A leucine near the C-terminus of the target, a DUF302 domain-containing protein from Actinomycetes, offered a hydrophobic foothold among mostly charged side chains. The starting design, an 80-residue minibinder with two helices, lay across it.

Target: MSTFPVRRLDVAVPSLSDFRQSYEAAVPPVPEEELESLIRREASWPEITALIDAAAPHGFMIFEKNAAHPVFRRAGHQAICFWYLMGNHTIAERMYRHDPRTMLYAPLRTAIWQDEAGAAWFSVDQPSTHFAGLGIPEVTEVGVELDRKLAALLDFLGTDVPDALLRS

Starting design: MLTPEEKEERRRRRRRRYIRRTARADELYEKLRAKIIEKYGDELSPEELAKVLEELMEALLKELRALKEQFEKEEEEDEE

Predicted structure:
Amino acid sequence: MSTFPVRRLDVAVPSLSDFRQSYEAAVPPVPEEELESLIRREASWPEITALIDAAAPHGFMIFEKNAAHPVFRRAGHQAICFWYLMGNHTIAERMYRHDPRTMLYAPLRTAIWQDEAGAAWFSVDQPSTHFAGLGIPEVTEVGVELDRKLAALLDFLGTDVPDALLRS
Amino acid sequence: MLTPEEKEERRRRRRRRYIRRTARADELYEKLRAKIIEKYGDELSPEELAKVLEELMEALLKELRALKEQFEKEEEEDEE
Repeated sequence: MSTFPVRRLDVAVPSLSDFRQSYEAAVPPVPEEELESLIRREASWPEITALIDAAAPHGFMIFEKNAAHPVFRRAGHQAICFWYLMGNHTIAERMYRHDPRTMLYAPLRTAIWQDEAGAAWFSVDQPSTHFAGLGIPEVTEVGVELDRKLAALLDFLGTDVPDALLRS
Repeated sequence: MLTPEEKEERRRRRRRRYIRRTARADELYEKLRAKIIEKYGDELSPEELAKVLEELMEALLKELRALKEQFEKEEEEDEE
């Protein structure tokens, strides 16, 4: 059993729909068919990283996305939530080589959501705080790198960048 | 002496500059790592390749430390 602190980041966004459109454009889907083909033909790691690097202009790709709120609307709730898994295999490999349990925290879980008062948010747990929990220095460094990449993505998207991402 | 609004705008520019400089350093590291693997991946043993890539990572971390130290110094000066 292991217990460690994790920091959740909640970033205010002015429009849920506009931010969602910008986010999904900046973070394209994983090229699943091409990746599966490379794996099936036993392509080299450099071939795989070349595909991933070309597919992730801001360092992240969407592995999964889902609209959580339609089922809960049937229970009378008006809050909106889209959640995502976003990541990058090239970055994840630099953690996986040390401990496959790093896949508990990669890809990152993000959410774009709107509360009942109408305020819209982007939320994600600070990557460095998750990955530091394994106590492996090399993994901790990649977690801090992910904080920098997340800060760069948020800056590109025009949102506020939480201080925690700049001071990790 | 700057107004509160001028101080906040200077702080926003400094933070954006830091974000972009560290992102640039990461991008250069990633490009060089990819070129080394592409060009030398078949010529070097796994141990030799790992050593070259470790040296590249060490250079990146040194640059990132320098950027962070300057950023923190500038943040402290503005808070006075």

All structures and effects described here were computed, with predicted complexes assessed at their interface, and none was measured. Each step applied swaps to the parent sequence, the best binder up to that point.

## Step 1: K68E+Q70E+F71E

On the binder's second helix, K68 hydrogen-bonded to the backbone of target S168, F71 rested against that leucine, L166, and Q70 had no lasting contact. The swaps appeared severely detrimental to predicted binding. No reliable pose emerged, plausibly because a charged glutamate was a poor cover for leucine.

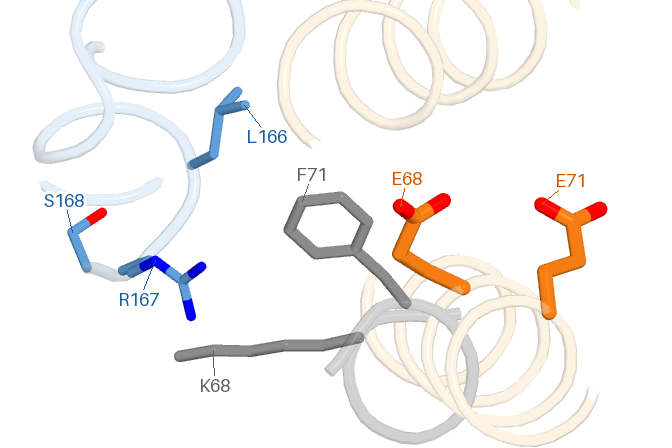
K68E+F71E overlaid on the parent pose near target L166, R167 and S168, with old side chains gray, new ones orange and target residues blue. The close-ups each come from a single predicted structure, whose polar contacts are dashed; some don't hold up in repeat predictions, and the text doesn't count them.

## Step 2: D26A+R33Q

On the first helix, D26 formed a salt bridge with target R148 while lying near the like-charged E145, and R33 grazed target T90. Relative to the parent sequence, the pair made the predicted interaction far weaker. The binder could not be placed with confidence. Losing the aspartate's salt bridge was a possible cause, although R33Q could have contributed.

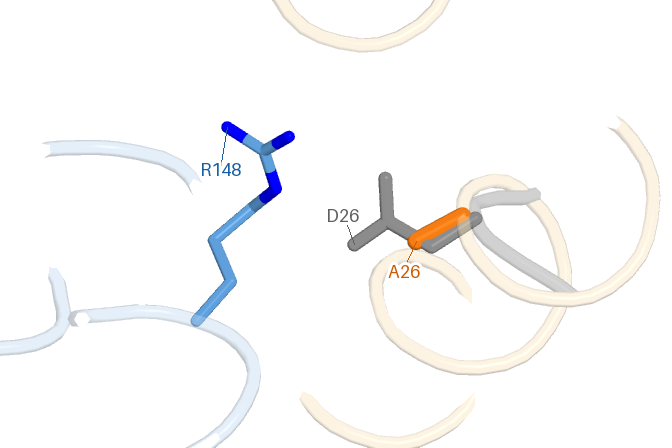
D26A overlaid on the parent pose beside target R148.

## Step 3: L56A+M57L+K68E+F71E

Binder L56 had no stable contact, M57 brushed target R94, and K68 and F71 met target S168 and L166. Together, the swaps greatly weakened the modelled interaction. The pose was again uncertain, and the overlap with step 1 cast suspicion on K68E+F71E.

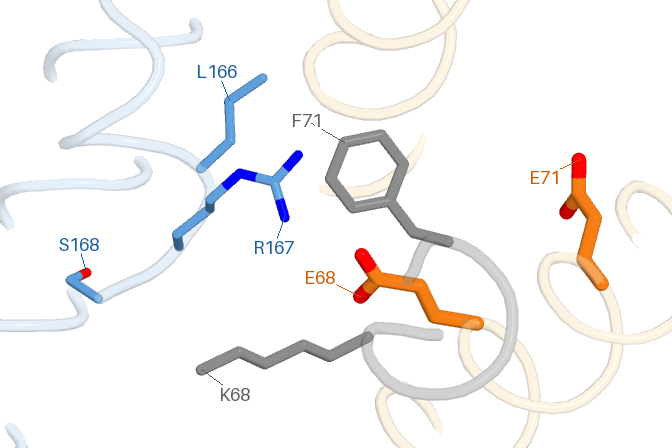
K68E+F71E superimposed on the parent pose near target L166, R167 and S168.

## Step 4: K31E+M57E

Binder K31 made no consistent contact, while M57 lay at the edge of target R94. Under these swaps, the predicted interface became neither stronger nor weaker, and the parent sequence stayed. E31 remained uninvolved, and E57 sat near the like-charged target E141. Binder R16 gained packing against target D155, but I37 lost target P46, so small changes may have cancelled.

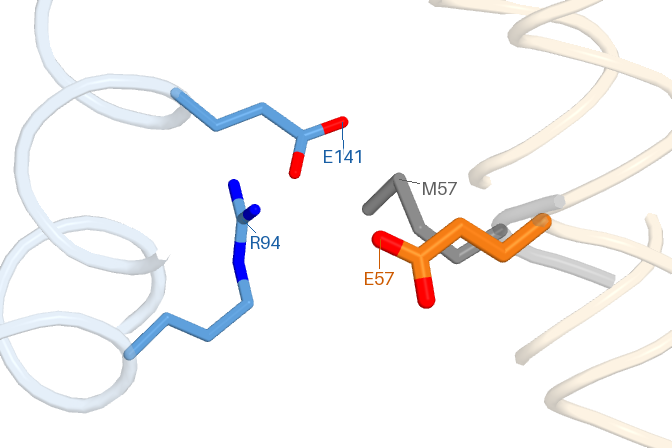
M57E beside target R94 and E141.

## Step 5: F71I+E75K

Binder F71 covered target L166, and E75 paired with target R167 close to the acidic D163. With both swaps present, the binder's predicted hold loosened sharply. No dependable pose was found. Isoleucine may have lacked the ring's reach, or lysine may have repelled the arginine that glutamate had attracted.

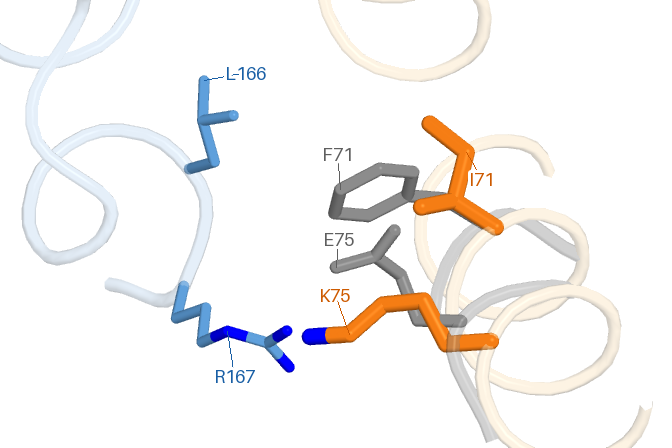
F71I+E75K overlaid on the parent pose near target L166 and R167.

## Step 6: R16K+D26A+M57Y

Binder R16 and D26 formed salt bridges with target D155 and R148, respectively, and M57 skimmed target R94. The combination appeared highly detrimental to computed binding. As in step 2, the pose was unresolved, suggesting that alanine could not replace the carboxylate at position 26.

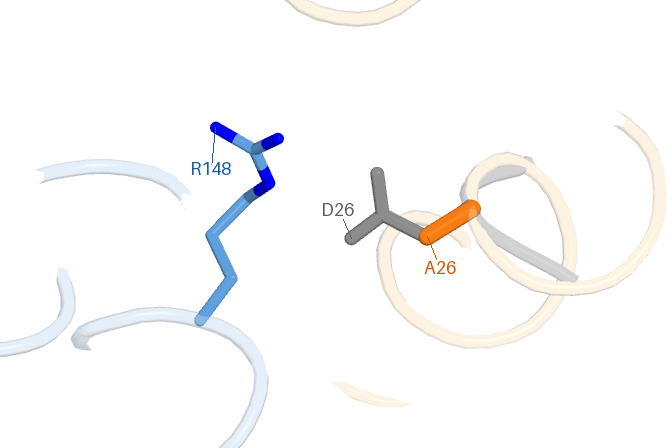
D26A superimposed on the parent pose next to target R148.

## Step 7: T22M+E30N+M57Q+K68D

Binder T22 and M57 lightly touched target R148 and R94, E30 paired with target K149 near E145, and K68 bonded to the target's S168 backbone. Compared with the parent sequence, these swaps made the predicted interaction weaker.

The binder shifted. M22 and D68 engaged target R148 through packing and a salt bridge, Q57 leaned on target R94, and N30 only grazed target D53. Binder D26 switched from R148 to K149, while R15 lost its hydrogen bond to the target's V161 backbone. The new contacts apparently did not repay the losses.

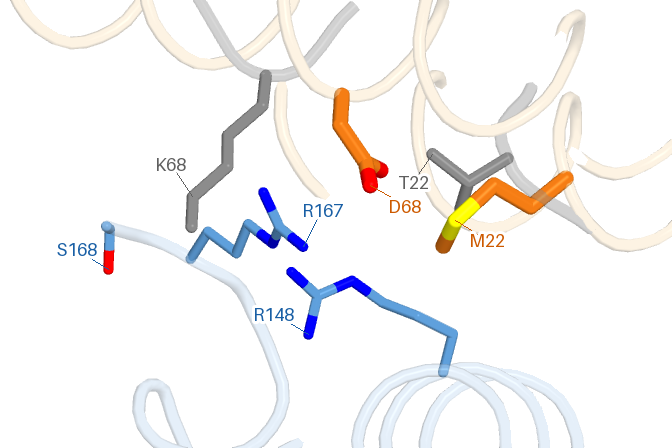
T22M+K68D with target R148, R167 and S168.

## Step 8: E8R+R24E+E43V+K68R

Binder E8, R24 and E43 had no persistent target partners, whereas K68 reached the backbone of target S168. The set markedly weakened the predicted interaction. No credible pose remained, and the contacts did not explain why, since the only contacting position had kept its charge.

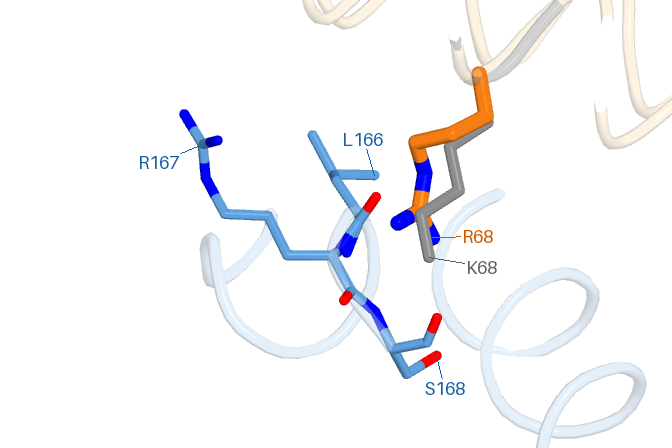
K68R overlaid on the parent pose near target L166, R167 and S168.

## Step 9: Y18F+M57Q

Binder Y18 lay against target L166, and M57 just reached target R94. Under this pair, the modelled interface became stronger, and the variant became the parent sequence.

F18 contacted both target L166 and R148, and Q57 settled against target R94. The pose shifted, with binder D26 trading R148 for K149 and R33 gaining a salt bridge to target D53, which also lay near binder E30. Removing the hydroxyl may have let the ring fit closer to the target's aliphatic atoms. M57Q and a similar shift had also featured in step 7, so neither guaranteed a gain.

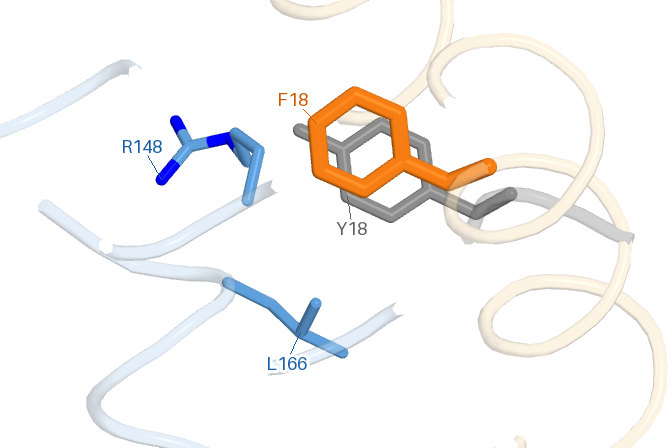
Y18F with target R148 and L166.

## Step 10: R11L+I19V+R33Y+K68Y

In the new parent sequence, R11 and R33 paired with target D163 and D53. Binder I19 nestled among target A152, D155, V161 and L166, and K68 lay against target R148 and R167 despite their like charge. With these swaps, the predicted hold became far looser. The complex had no trustworthy pose, perhaps because the swaps removed salt bridges while shortening a central hydrophobic side chain.

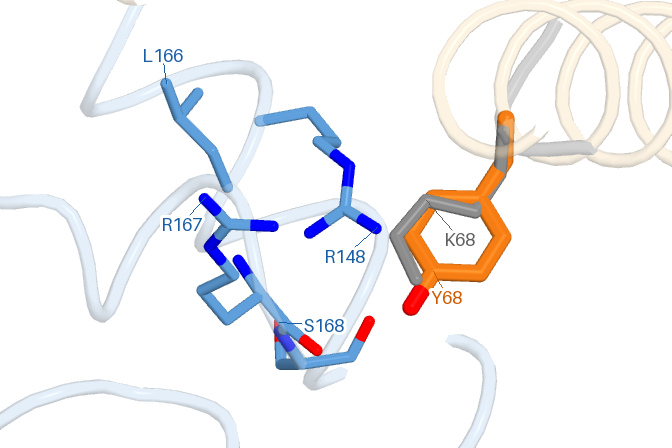
K68Y overlaid on the parent pose among target R148, L166, R167 and S168.

## Step 11: R33K+A50T+K68Q

Binder R33 paired with target D53, A50 had no regular partner, and K68 sat against target R148 and R167. The swaps appeared beneficial to predicted binding and were carried forward.

K33 kept the salt bridge and added a hydrogen bond to target T49, while T50 brushed target P46. Q68 hydrogen-bonded to target R148 and the L166 backbone. A neutral amide can both donate and accept hydrogen bonds, and it probably relieved repulsion here, although its effect was not isolated.

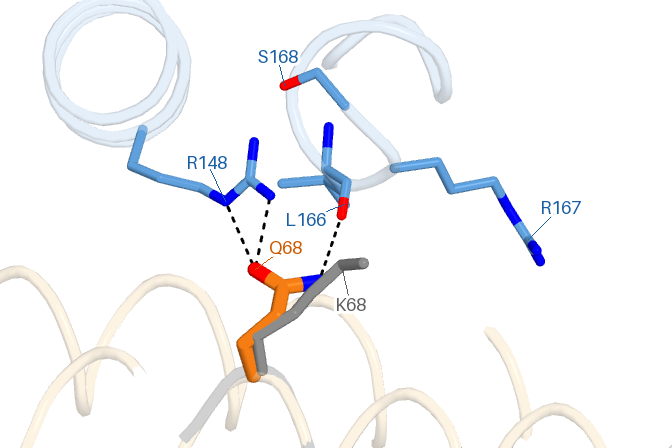
K68Q among target R148, L166, R167 and S168.

## Step 12: K35D+Q68E+F71E

Binder K35 was not engaged, Q68 bonded to target R148 and L166, and F71 covered L166. Relative to the parent sequence, the swaps made the computed interaction much weaker. The pose became uncertain, as with every earlier replacement of F71. Acidity at position 68 seemed an incomplete explanation, because D68 had retained a pose in step 7.

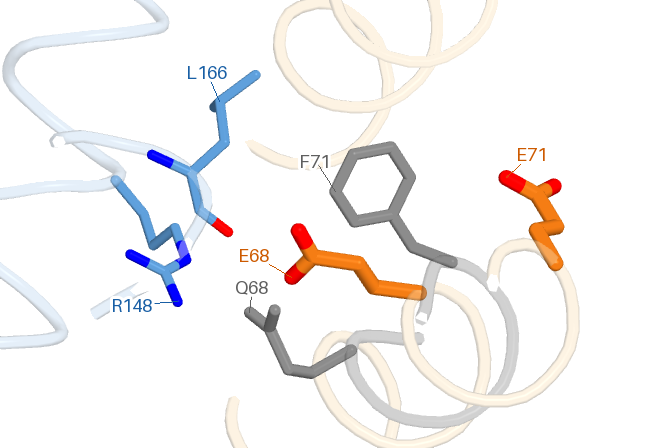
Q68E+F71E superimposed on the parent pose near target R148 and L166.

## Step 13: R15I+K33Y

Binder R15 paired with target D163, bonded to the V161 backbone and lay along L166, while K33 held target T49 and D53. The swaps greatly weakened the modelled interaction. No convincing pose resulted, probably because neither replacement could form a salt bridge with an aspartate.

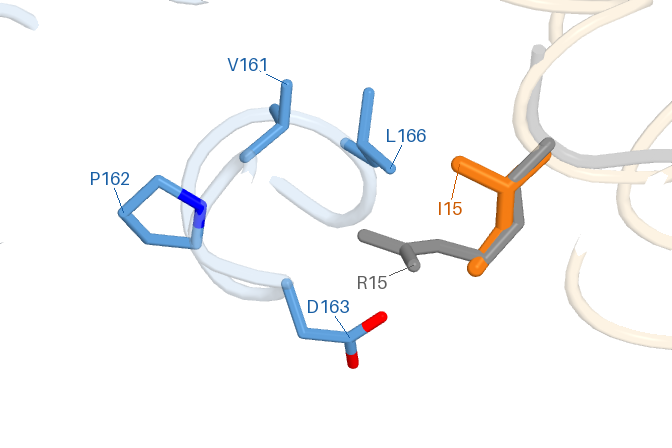
R15I near target V161, P162, D163 and L166.

## Step 14: L28K+E30V+G41L+L61V

Binder L28 and G41 lacked steady contacts, E30 sat near the like-charged target D53, and L61 rested on target E145. Under these swaps, the predicted interface became stronger, giving a new parent sequence.

V30 now lay against target D53, L41 reached target E47, and binder I37 gained contact with target A50. K28 stayed uninvolved, and V61 only skimmed target R94 and E145. Relief of repulsion and extra packing along the first helix were plausible reasons.

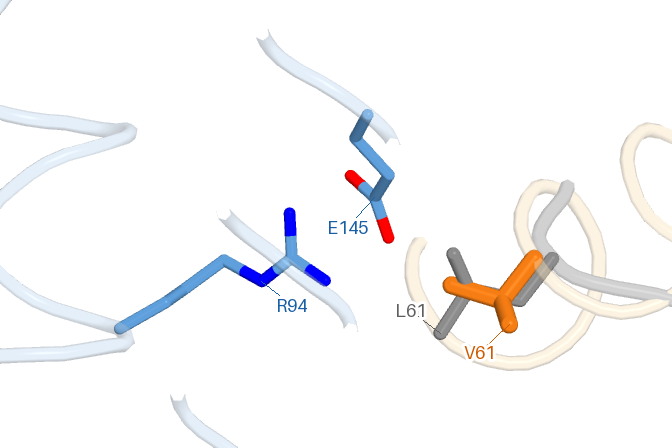
L61V beside target R94 and E145.

## Step 15: D26Q+V30H

Binder D26 formed a salt bridge with target K149, and V30 lay against target D53. With both replaced, the predicted hold loosened greatly. A pose persisted, but Q26 merely grazed K149, and H30 made only glancing contact with D53 and K149. Losing the charge pair and the compact valine's fit together likely explained the drop.

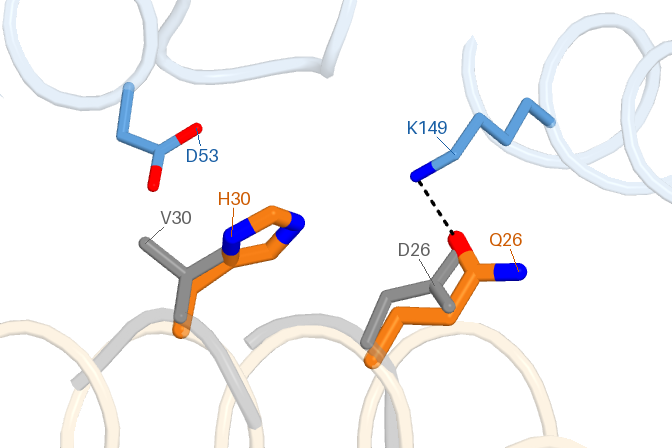
D26Q+V30H with target D53 and K149.

## Step 16: R20Y+A23S+K33R+L53M

Binder R20 paired with target D155, A23 brushed target A152, K33 held target T49 and D53, and L53 met target P46. The swaps appeared inconsequential for predicted binding and were not kept.

Y20 lost its partner, and S23 behaved like alanine. R33 preserved the salt bridge but exchanged the T49 hydrogen bond for packing, while M53 reached both target P46 and T49. The added packing may have offset the polar losses.

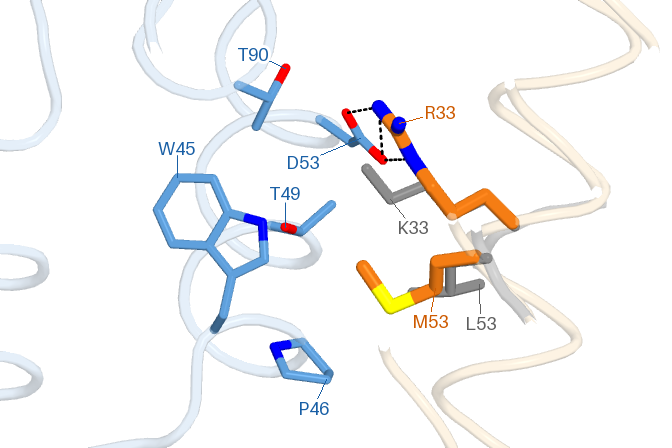
K33R+L53M among target W45, P46, T49, D53 and T90.

## Step 17: R15K+D26N+R65L

Binder R15 engaged target V161, D163 and L166, while D26 and R65 paired with target K149 and E141. Against the parent sequence, these swaps made the predicted interaction far weaker. No pose could be assigned reliably. Positions 26 and 65 lost their charges, and lysine may not have reproduced arginine's hydrogen bonding at position 15.

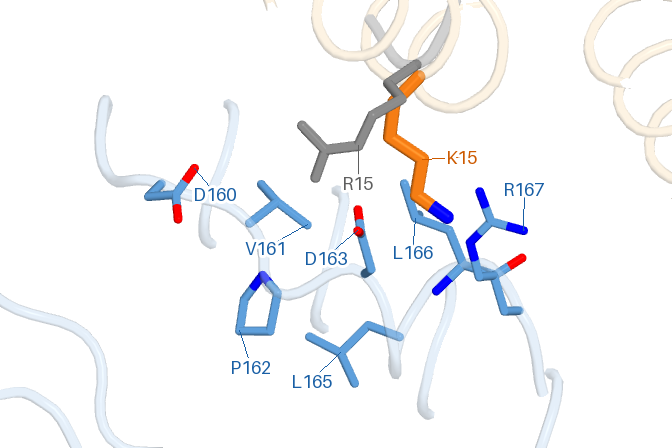
R15K overlaid on the parent pose near target V161, D163 and L166.

## What the predictions favored

The best design came from step 14 and carried Y18F+L28K+E30V+R33K+G41L+A50T+M57Q+L61V+K68Q. Its modelled interface was confident, and it was predicted to bind far better than the start.

Final design: MLTPEEKEERRRRRRRRFIRRTARADEKYVKLKAKIIEKYLDELSPEELTKVLEELQEALVKELRALQEQFEKEEEEDEE

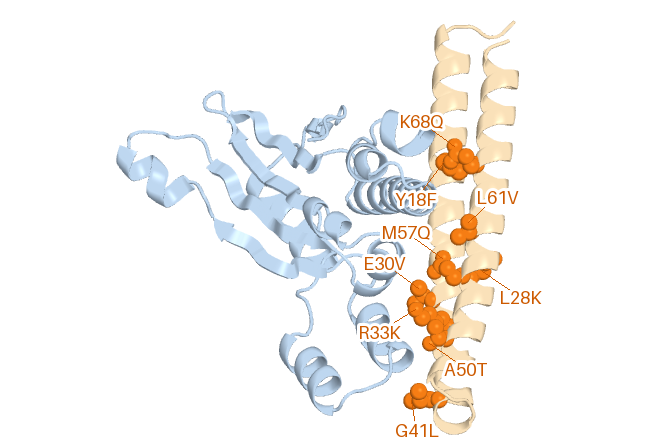
The final complex, with the target pale blue, the binder pale orange and side chains that differ from the start shown as orange spheres.

Because swaps always came in groups, preferences at individual positions remained inferences. The predictions favored a hydrophobic cluster of binder F18, I19 and F71 around target L166, flanked by complementary charges: R11 and R15 for target D163, and E75 for target R167. Neutral Q68 suited the neighboring target R148.

Further along, they favored aspartate at binder position 26 for target K149, compact valine at 30, and lysine or arginine at 33 for target D53. Binder I37, L49 and L53 supplied nonpolar packing around target P46, extended by L41 at target E47. Binder Q57 lay against target R94, and R65 paired with target E141.

The changes to avoid were replacing R15 or F71, neutralizing position 26 and removing the positive charge at 33. Every variant containing one of these was predicted to bind far worse.